Target, a protein-tyrosine-phosphatase from Planctomycetota: MAADAVCALFVCEGNRHRSPTAEKLYSATPGVAARSAGLSSLARVELTEELLAWADVVFVMEARLEKLVRRRFVLGEKRLICLKIPDDYQFMQPELITVLTERLVPHLGEPK

Starting nanobody (VHH): QVQLQESGGGLVQPGGSLRLSCAASGFTLDDSELSWVRQAPGEGREWVSDIDPDGGYKFYADSVKGRFTIARDNVKNTLYLLMDSLKSDDTAVYYCARLDEGGGSEGFGFEHWGQGTQVTVSS

Here is the predicted structure of the unmutated complex.
Amino acid sequence: MAADAVCALFVCEGNRHRSPTAEKLYSATPGVAARSAGLSSLARVELTEELLAWADVVFVMEARLEKLVRRRFVLGEKRLICLKIPDDYQFMQPELITVLTERLVPHLGEPK
Amino acid sequence: QVQLQESGGGLVQPGGSLRLSCAASGFTLDDSELSWVRQAPGEGREWVSDIDPDGGYKFYADSVKGRFTIARDNVKNTLYLLMDSLKSDDTAVYYCARLDEGGGSEGFGFEHWGQGTQVTVSS
């Protein structure tokens, strides 16, 4: 199968609901190494240059967050993809899992 | 009016223990995600711990993992932080906070914070 894992970083505001759900969804997926972070200064895991350097691709939940990441960090040629998922969900909520799966499968394949 | 009030802080020696409490009035805690946040002198606020509405998931900053325990008692409408193996770096004002449902961000408005309780760890 894949020789190298894709390092996928999921970014939301607080790293409490959307990005941790995406991380958990892909945590056992062969070929994907998943981590998550938030842009808030009070996020559970705050986004850093080190996390961005680790990532092959970054998924942000909202266009506003994409703009903030591009403004605050040196991205170079880093892939940054906006999923357009609003802050309306709880951690691991079935509806969130459904929308995350739909939007991530084209990029990362089916989660395991 | 919604109010959160912390208590249980104090002066302790390194290695000591404290239990902080956060009592809510004007709303019930049972549908809220709750947090402890601290602020050391001259520094910004630092996240410490979160707990889900039913207590199913608990989260800790790396700096406190293994030493602090978050708990909630929805019948008493109270949030707790049990602090063991305290270090001088834990000296701070500790605040409890309520997160808005669905929000993972700066939903920590001033209306959602307590007044704080001072914890001082010194030898």

Residues are numbered sequentially along each chain, not by an antibody scheme. The target site comprises the Cys12–Arg18 segment, Leu42–Arg44, Arg64 and a loop spanning Asp87–Met92. Initially, binder Asp50 forms salt bridges with target Arg16 and Arg44, and binder Glu33 engages target His17 and Arg44. The binder's aromatic residues rest against target Leu42, Arg44 and Phe91. All structures and effects described here are predicted computationally, and none has been measured.

## Variant 1

Asp100Ser with Gly107Arg is computed to be favorable and becomes the incumbent. In CDR3, binder position 100 makes no lasting contact before or after. Arg107 lies against target Glu13 and, despite their like charges, Arg64, while its backbone hydrogen-bonds to target Asp87. Binder Gly104, Glu106 and Arg45 gain contacts with target Asp87, Glu13 and Leu42, respectively. Replacing a flexible glycine may help seat the loop, although neither change is tested alone.

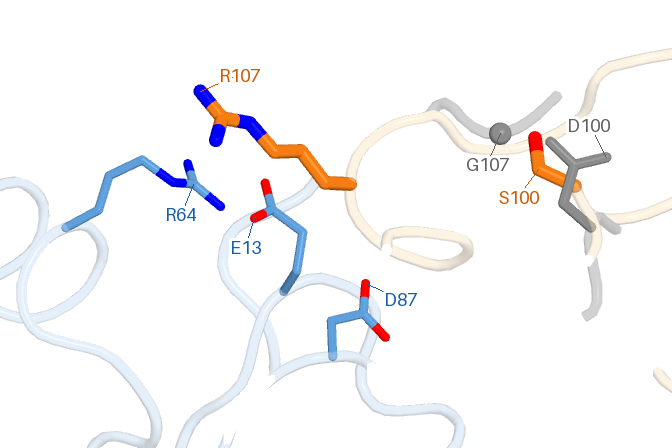
Gly107Arg and Asp100Ser, with the old binder overlaid on the new pose, showing old side chains in gray, new ones in orange and target Glu13, Arg64 and Asp87 in blue. Only one of the repeated predictions is pictured each time, with dashes for its possible hydrogen bonds; some don't hold up in repeat predictions, and the text doesn't count them.

## Variant 2

With Leu99Ser and Phe110Trp in CDR3, predicted binding is reduced. Both original residues touch target Arg16, and Phe110 also meets target Leu42. Neither replacement keeps these contacts, perhaps because serine is too small and tryptophan too bulky. New hydrogen bonds from binder Glu106 apparently do not compensate.

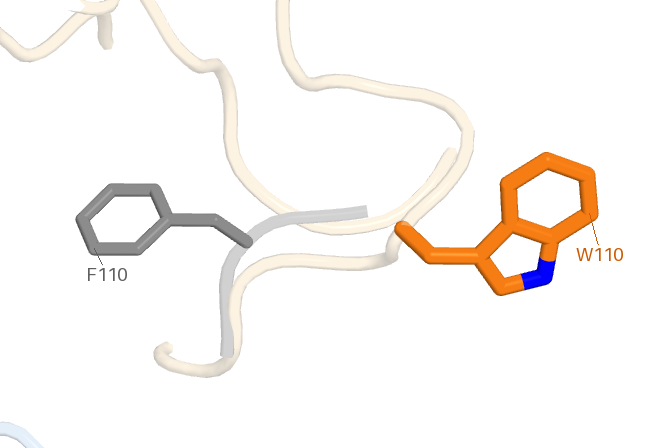
Phe110Trp, with the old binder overlaid on the new pose and no target residue close enough to draw.

## Variant 3

Phe59Glu with Glu106Tyr is computed to be strongly unfavorable, and the binder cannot be placed reliably. In the incumbent, CDR2 Phe59 lies against target Arg44 and Phe91, while Glu106 hydrogen-bonds to the target backbone from Gly14 to His17. Its carboxylate plausibly mimics a phosphate there, which neutral tyrosine could not do.

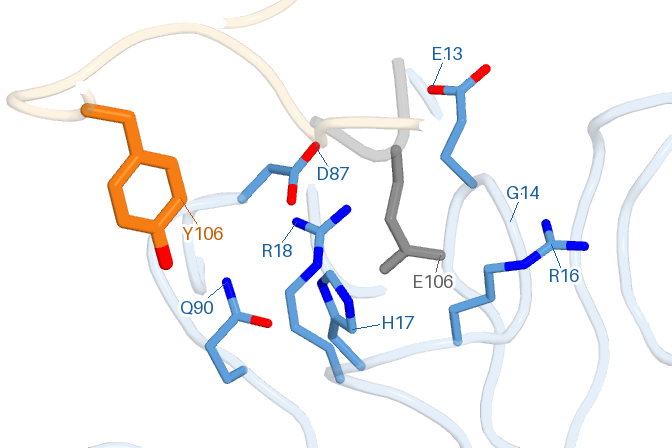
Glu106Tyr, overlaid on the earlier pose, with target residues including Gly14, Arg16, His17 and Arg18.

## Variant 4

With Phe59Leu and Gly103Lys, computed binding goes down sharply. Binder Phe59 had contacted target Arg44 and Phe91, whereas Gly103 in CDR3 only grazed target Asp87 and Asp88. Losing the aromatic ring is a possible cause, but the pose is too uncertain to assign new contacts.

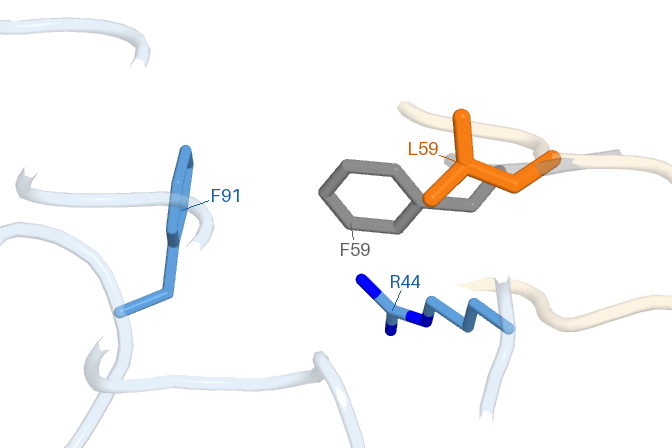
Phe59Leu with target Arg44 and Phe91.

## Variant 5

The variant carrying Tyr57Glu and Glu106Asp is expected to be a much weaker binder. CDR2 positions 57 and 59 both lose contact with target Phe91. Asp106 forms a salt bridge with target Arg18 but lacks glutamate's hydrogen bonds to the Gly14–His17 backbone, suggesting that reach matters as well as charge.

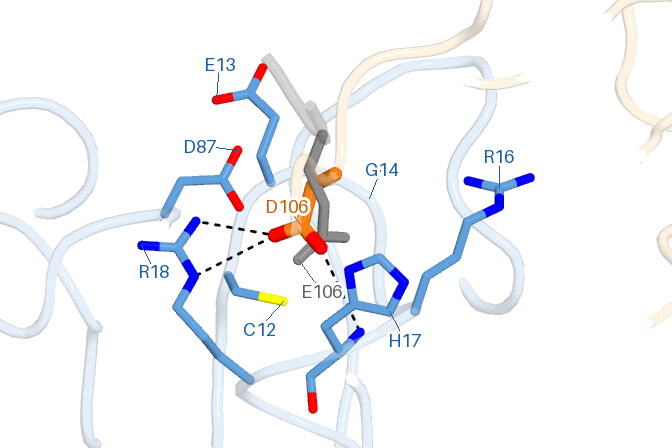
Glu106Asp with target residues including Cys12, Gly14, Arg18 and Asp87.

## Variant 6

Tyr57Ile and Leu99Trp greatly reduce predicted binding. Trp99 retains leucine's contact with target Arg16, but binder Asp50 no longer packs there. Ile57 and binder Phe59 lose target Phe91, and binder Ser105 loses its backbone bond to target Asp87. Both lost aromatic packing and crowding by tryptophan could contribute.

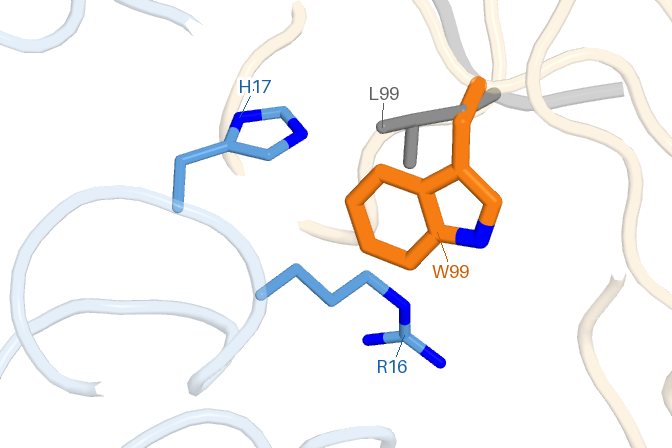
Leu99Trp with target Arg16 and His17.

## Variant 7

Gly104Lys with Glu106Asp is computed to be unfavorable. The pose shifts, and neither new residue holds a steady contact, so Gly104's backbone bond to target Asp87 and the entire Glu106 network disappear. Binder Phe108 picks up target Leu42, apparently too little to offset these losses.

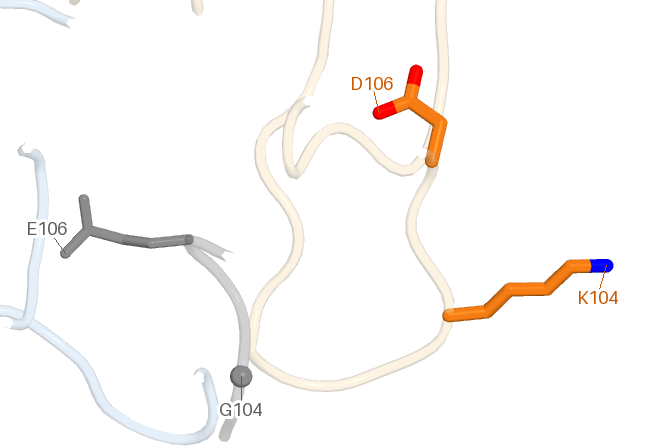
Glu106Asp and Gly104Lys, with the old binder overlaid on the new pose and no target residue within drawing range.

## Variant 8

For Gly104Lys with Phe110Tyr, predicted binding is greatly reduced. Lys104 trades the backbone bond to target Asp87 for one to His17 and lies along target Asp88–Gln90. Tyr110 keeps target Leu42 but loses Arg16. The added lysine contacts may come at the cost of a loop shape that glycine permits.

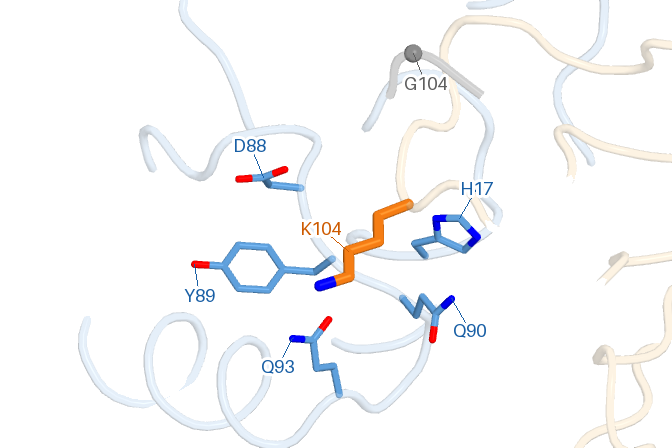
Gly104Lys, with the old binder overlaid on the new pose, beside target His17, Asp88, Tyr89, Gln90 and Gln93.

## Variant 9

Asp50Tyr with Glu106Tyr is computed to be highly unfavorable, with no dependable pose. The changes remove both the CDR2 carboxylate that pairs with target Arg16 and Arg44 and the CDR3 carboxylate that holds the target backbone. Bulky neutral rings are probably poor substitutes at this arginine-rich site.

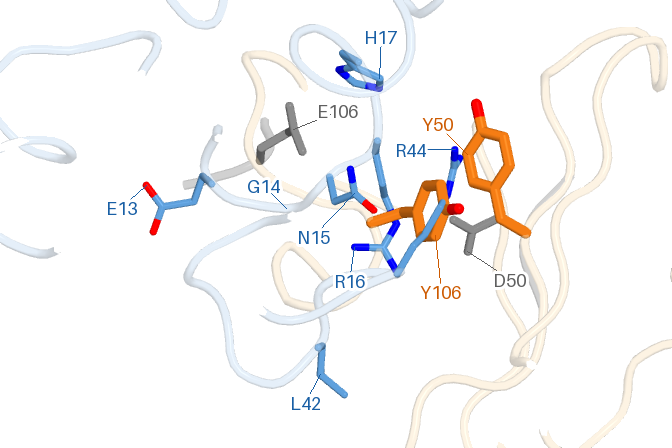
Glu106Tyr and Asp50Tyr, overlaid on the earlier pose, with target Glu13–His17, Leu42 and Arg44.

## Variant 10

With Phe59Tyr and Ser105Ala, computed binding goes down. Tyr59 keeps target Arg44 but loses Phe91, and Ala105 merely brushes target Asp87, to which serine's backbone had bonded. Since alanine has the same backbone groups, that loss may reflect altered loop geometry.

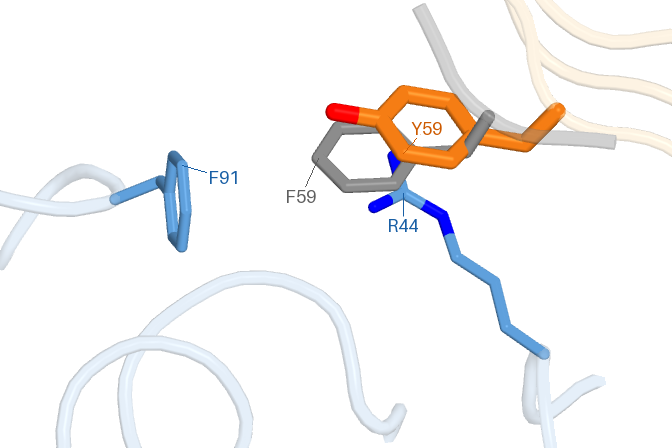
Phe59Tyr with target Arg44 and Phe91.

## Variant 11

Combining Glu33Tyr and Arg107Leu is expected to give a far weaker binder, whose placement is uncertain. In the incumbent, CDR1 Glu33 bonds to target His17 and Arg44, and Arg107 contacts target Glu13, Arg64 and Asp87. More hydrophobic residues may suit these polar surroundings poorly, but the two effects cannot be separated.

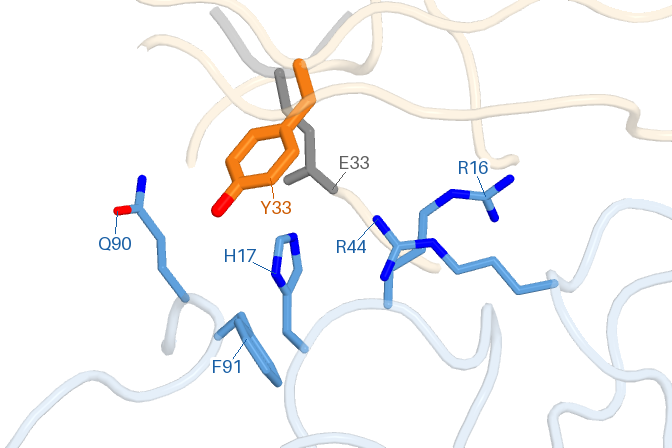
Glu33Tyr with target Arg16, His17, Arg44, Gln90 and Phe91.

## Variant 12

With Asp31Asn and Phe108Asn, predicted binding is improved, and both changes pass into the incumbent. Neither CDR1 position 31 nor CDR3 position 108 contacts the target steadily in this variant or its parent, so the contacts do not explain the gain.

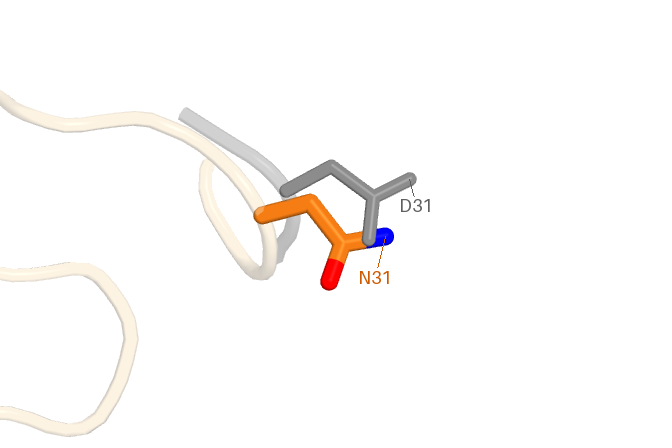
Asp31Asn, with no target residue near enough to draw.

## Variant 13

Phe59Tyr with Glu106Trp is computed to be strongly unfavorable. Tyr59 again loses target Phe91, and Trp106 keeps none of glutamate's contacts. Binder Gly104 and Arg107 also release target Asp87 and Glu13, respectively, suggesting that the large ring unseats the neighboring loop.

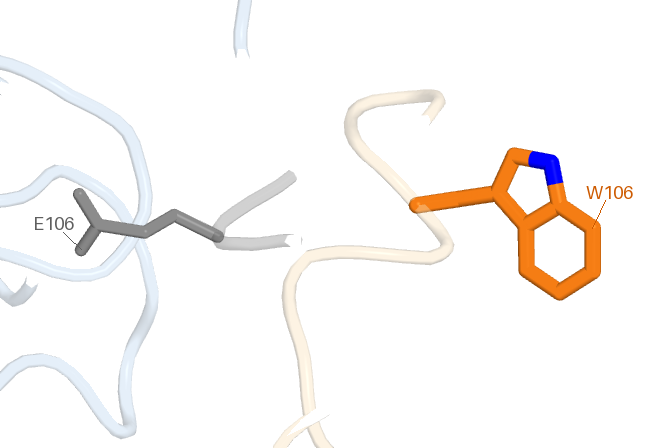
Glu106Trp, with the old binder overlaid on the new pose and no target residue close enough to show.

## Variant 14

With Leu29Ile and Glu33Asn in CDR1, computed binding goes up, making this variant the incumbent. Position 29 has no persistent contact in either form. Asn33 exchanges glutamate's contacts with target His17 for a hydrogen bond to target Gln90. The shorter, neutral amide may fit better, although an indirect contribution from Ile29 remains possible.

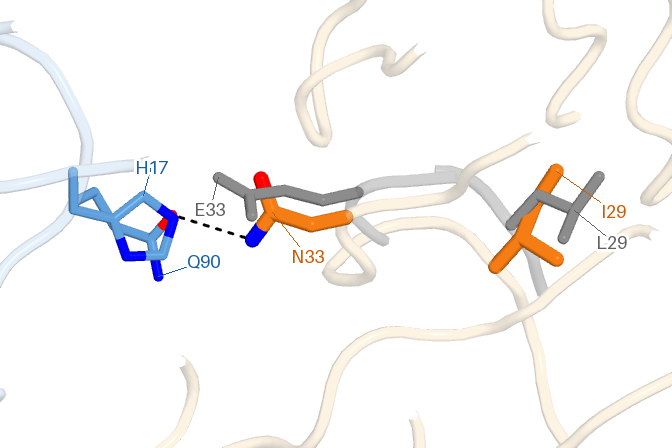
Glu33Asn and Leu29Ile with target His17 and Gln90.

## Variant 15

Asp30Ser and Gly103Arg leave predicted binding essentially unchanged, and the incumbent stands. Binder position 30 has no steady contact either way. Arg103 forms a salt bridge with target Asp88, which glycine only skimmed, and binder Asp52 gains one with target Arg44. The cost of desolvating and ordering these charges may cancel their benefit.

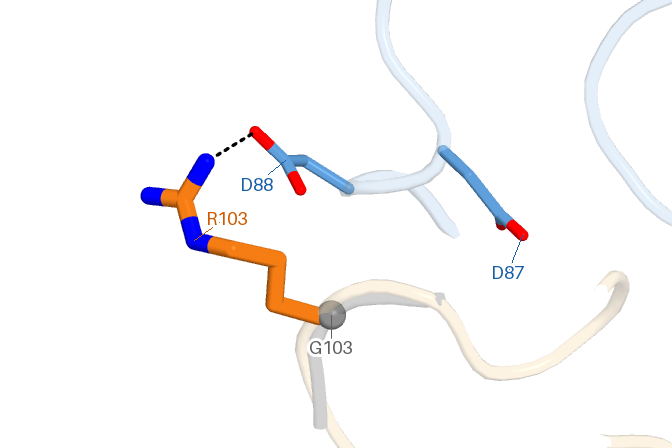
Gly103Arg with target Asp87 and Asp88.

## Variant 16

With Arg107Trp and Phe110Tyr, computed binding goes down steeply. Trp107 gives up target Arg64 and Asp87 and scarcely reaches Glu13. Tyr110 keeps target Leu42 and replaces packing against Arg16 with a hydrogen bond. Binder Gly104 and Ser105 also lose their bonds to target Asp87, consistent with a loosened CDR3.

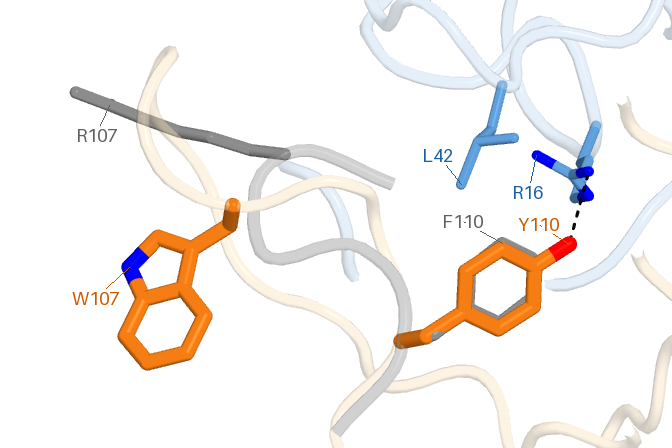
Arg107Trp and Phe110Tyr, with the old binder overlaid on the new pose, beside target Arg16 and Leu42.

## Final design and target preferences

Variant 14 is the best overall, carrying Leu29Ile, Asp31Asn, Glu33Asn, Asp100Ser, Gly107Arg and Phe108Asn. It is expected to be a much stronger binder than the starting nanobody, and its interface is modelled with confidence.

Final sequence: QVQLQESGGGLVQPGGSLRLSCAASGFTIDNSNLSWVRQAPGEGREWVSDIDPDGGYKFYADSVKGRFTIARDNVKNTLYLLMDSLKSDDTAVYYCARLSEGGGSERNGFEHWGQGTQVTVSS

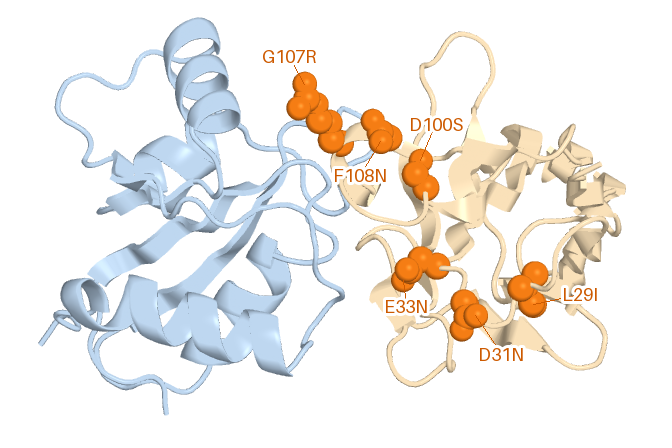
The final complex, with the target in pale blue, the binder in pale orange and side chains that differ from the start as orange spheres.

Because all changes come in pairs, preferences at single positions are inferences. The predictions favor two acidic anchors on the binder: Glu106, which reaches the backbone of target Gly14, Arg16 and His17 and pairs with Arg18, and Asp50, which bridges target Arg16 and Arg44. They also favor Gly104, Ser105 and Arg107, whose backbones hold target Asp87, and a small amide at position 33 facing target Gln90.

Around this polar core, the favored packing places binder Tyr57 and Phe59 against target Phe91, and binder Leu99 and Phe110 against target Arg16. Framework Trp47 covers target Arg44, while binder Arg45, Phe110 and Trp113 meet target Leu42. Extra salt bridges at the edge bring no clear predicted gain. The predictions argue against shortening Glu106, replacing either anchor with a ring, removing the aromatics at 57 and 59, enlarging Phe59 or Phe110, and placing lysine at 104 or a hydrophobic residue at 107.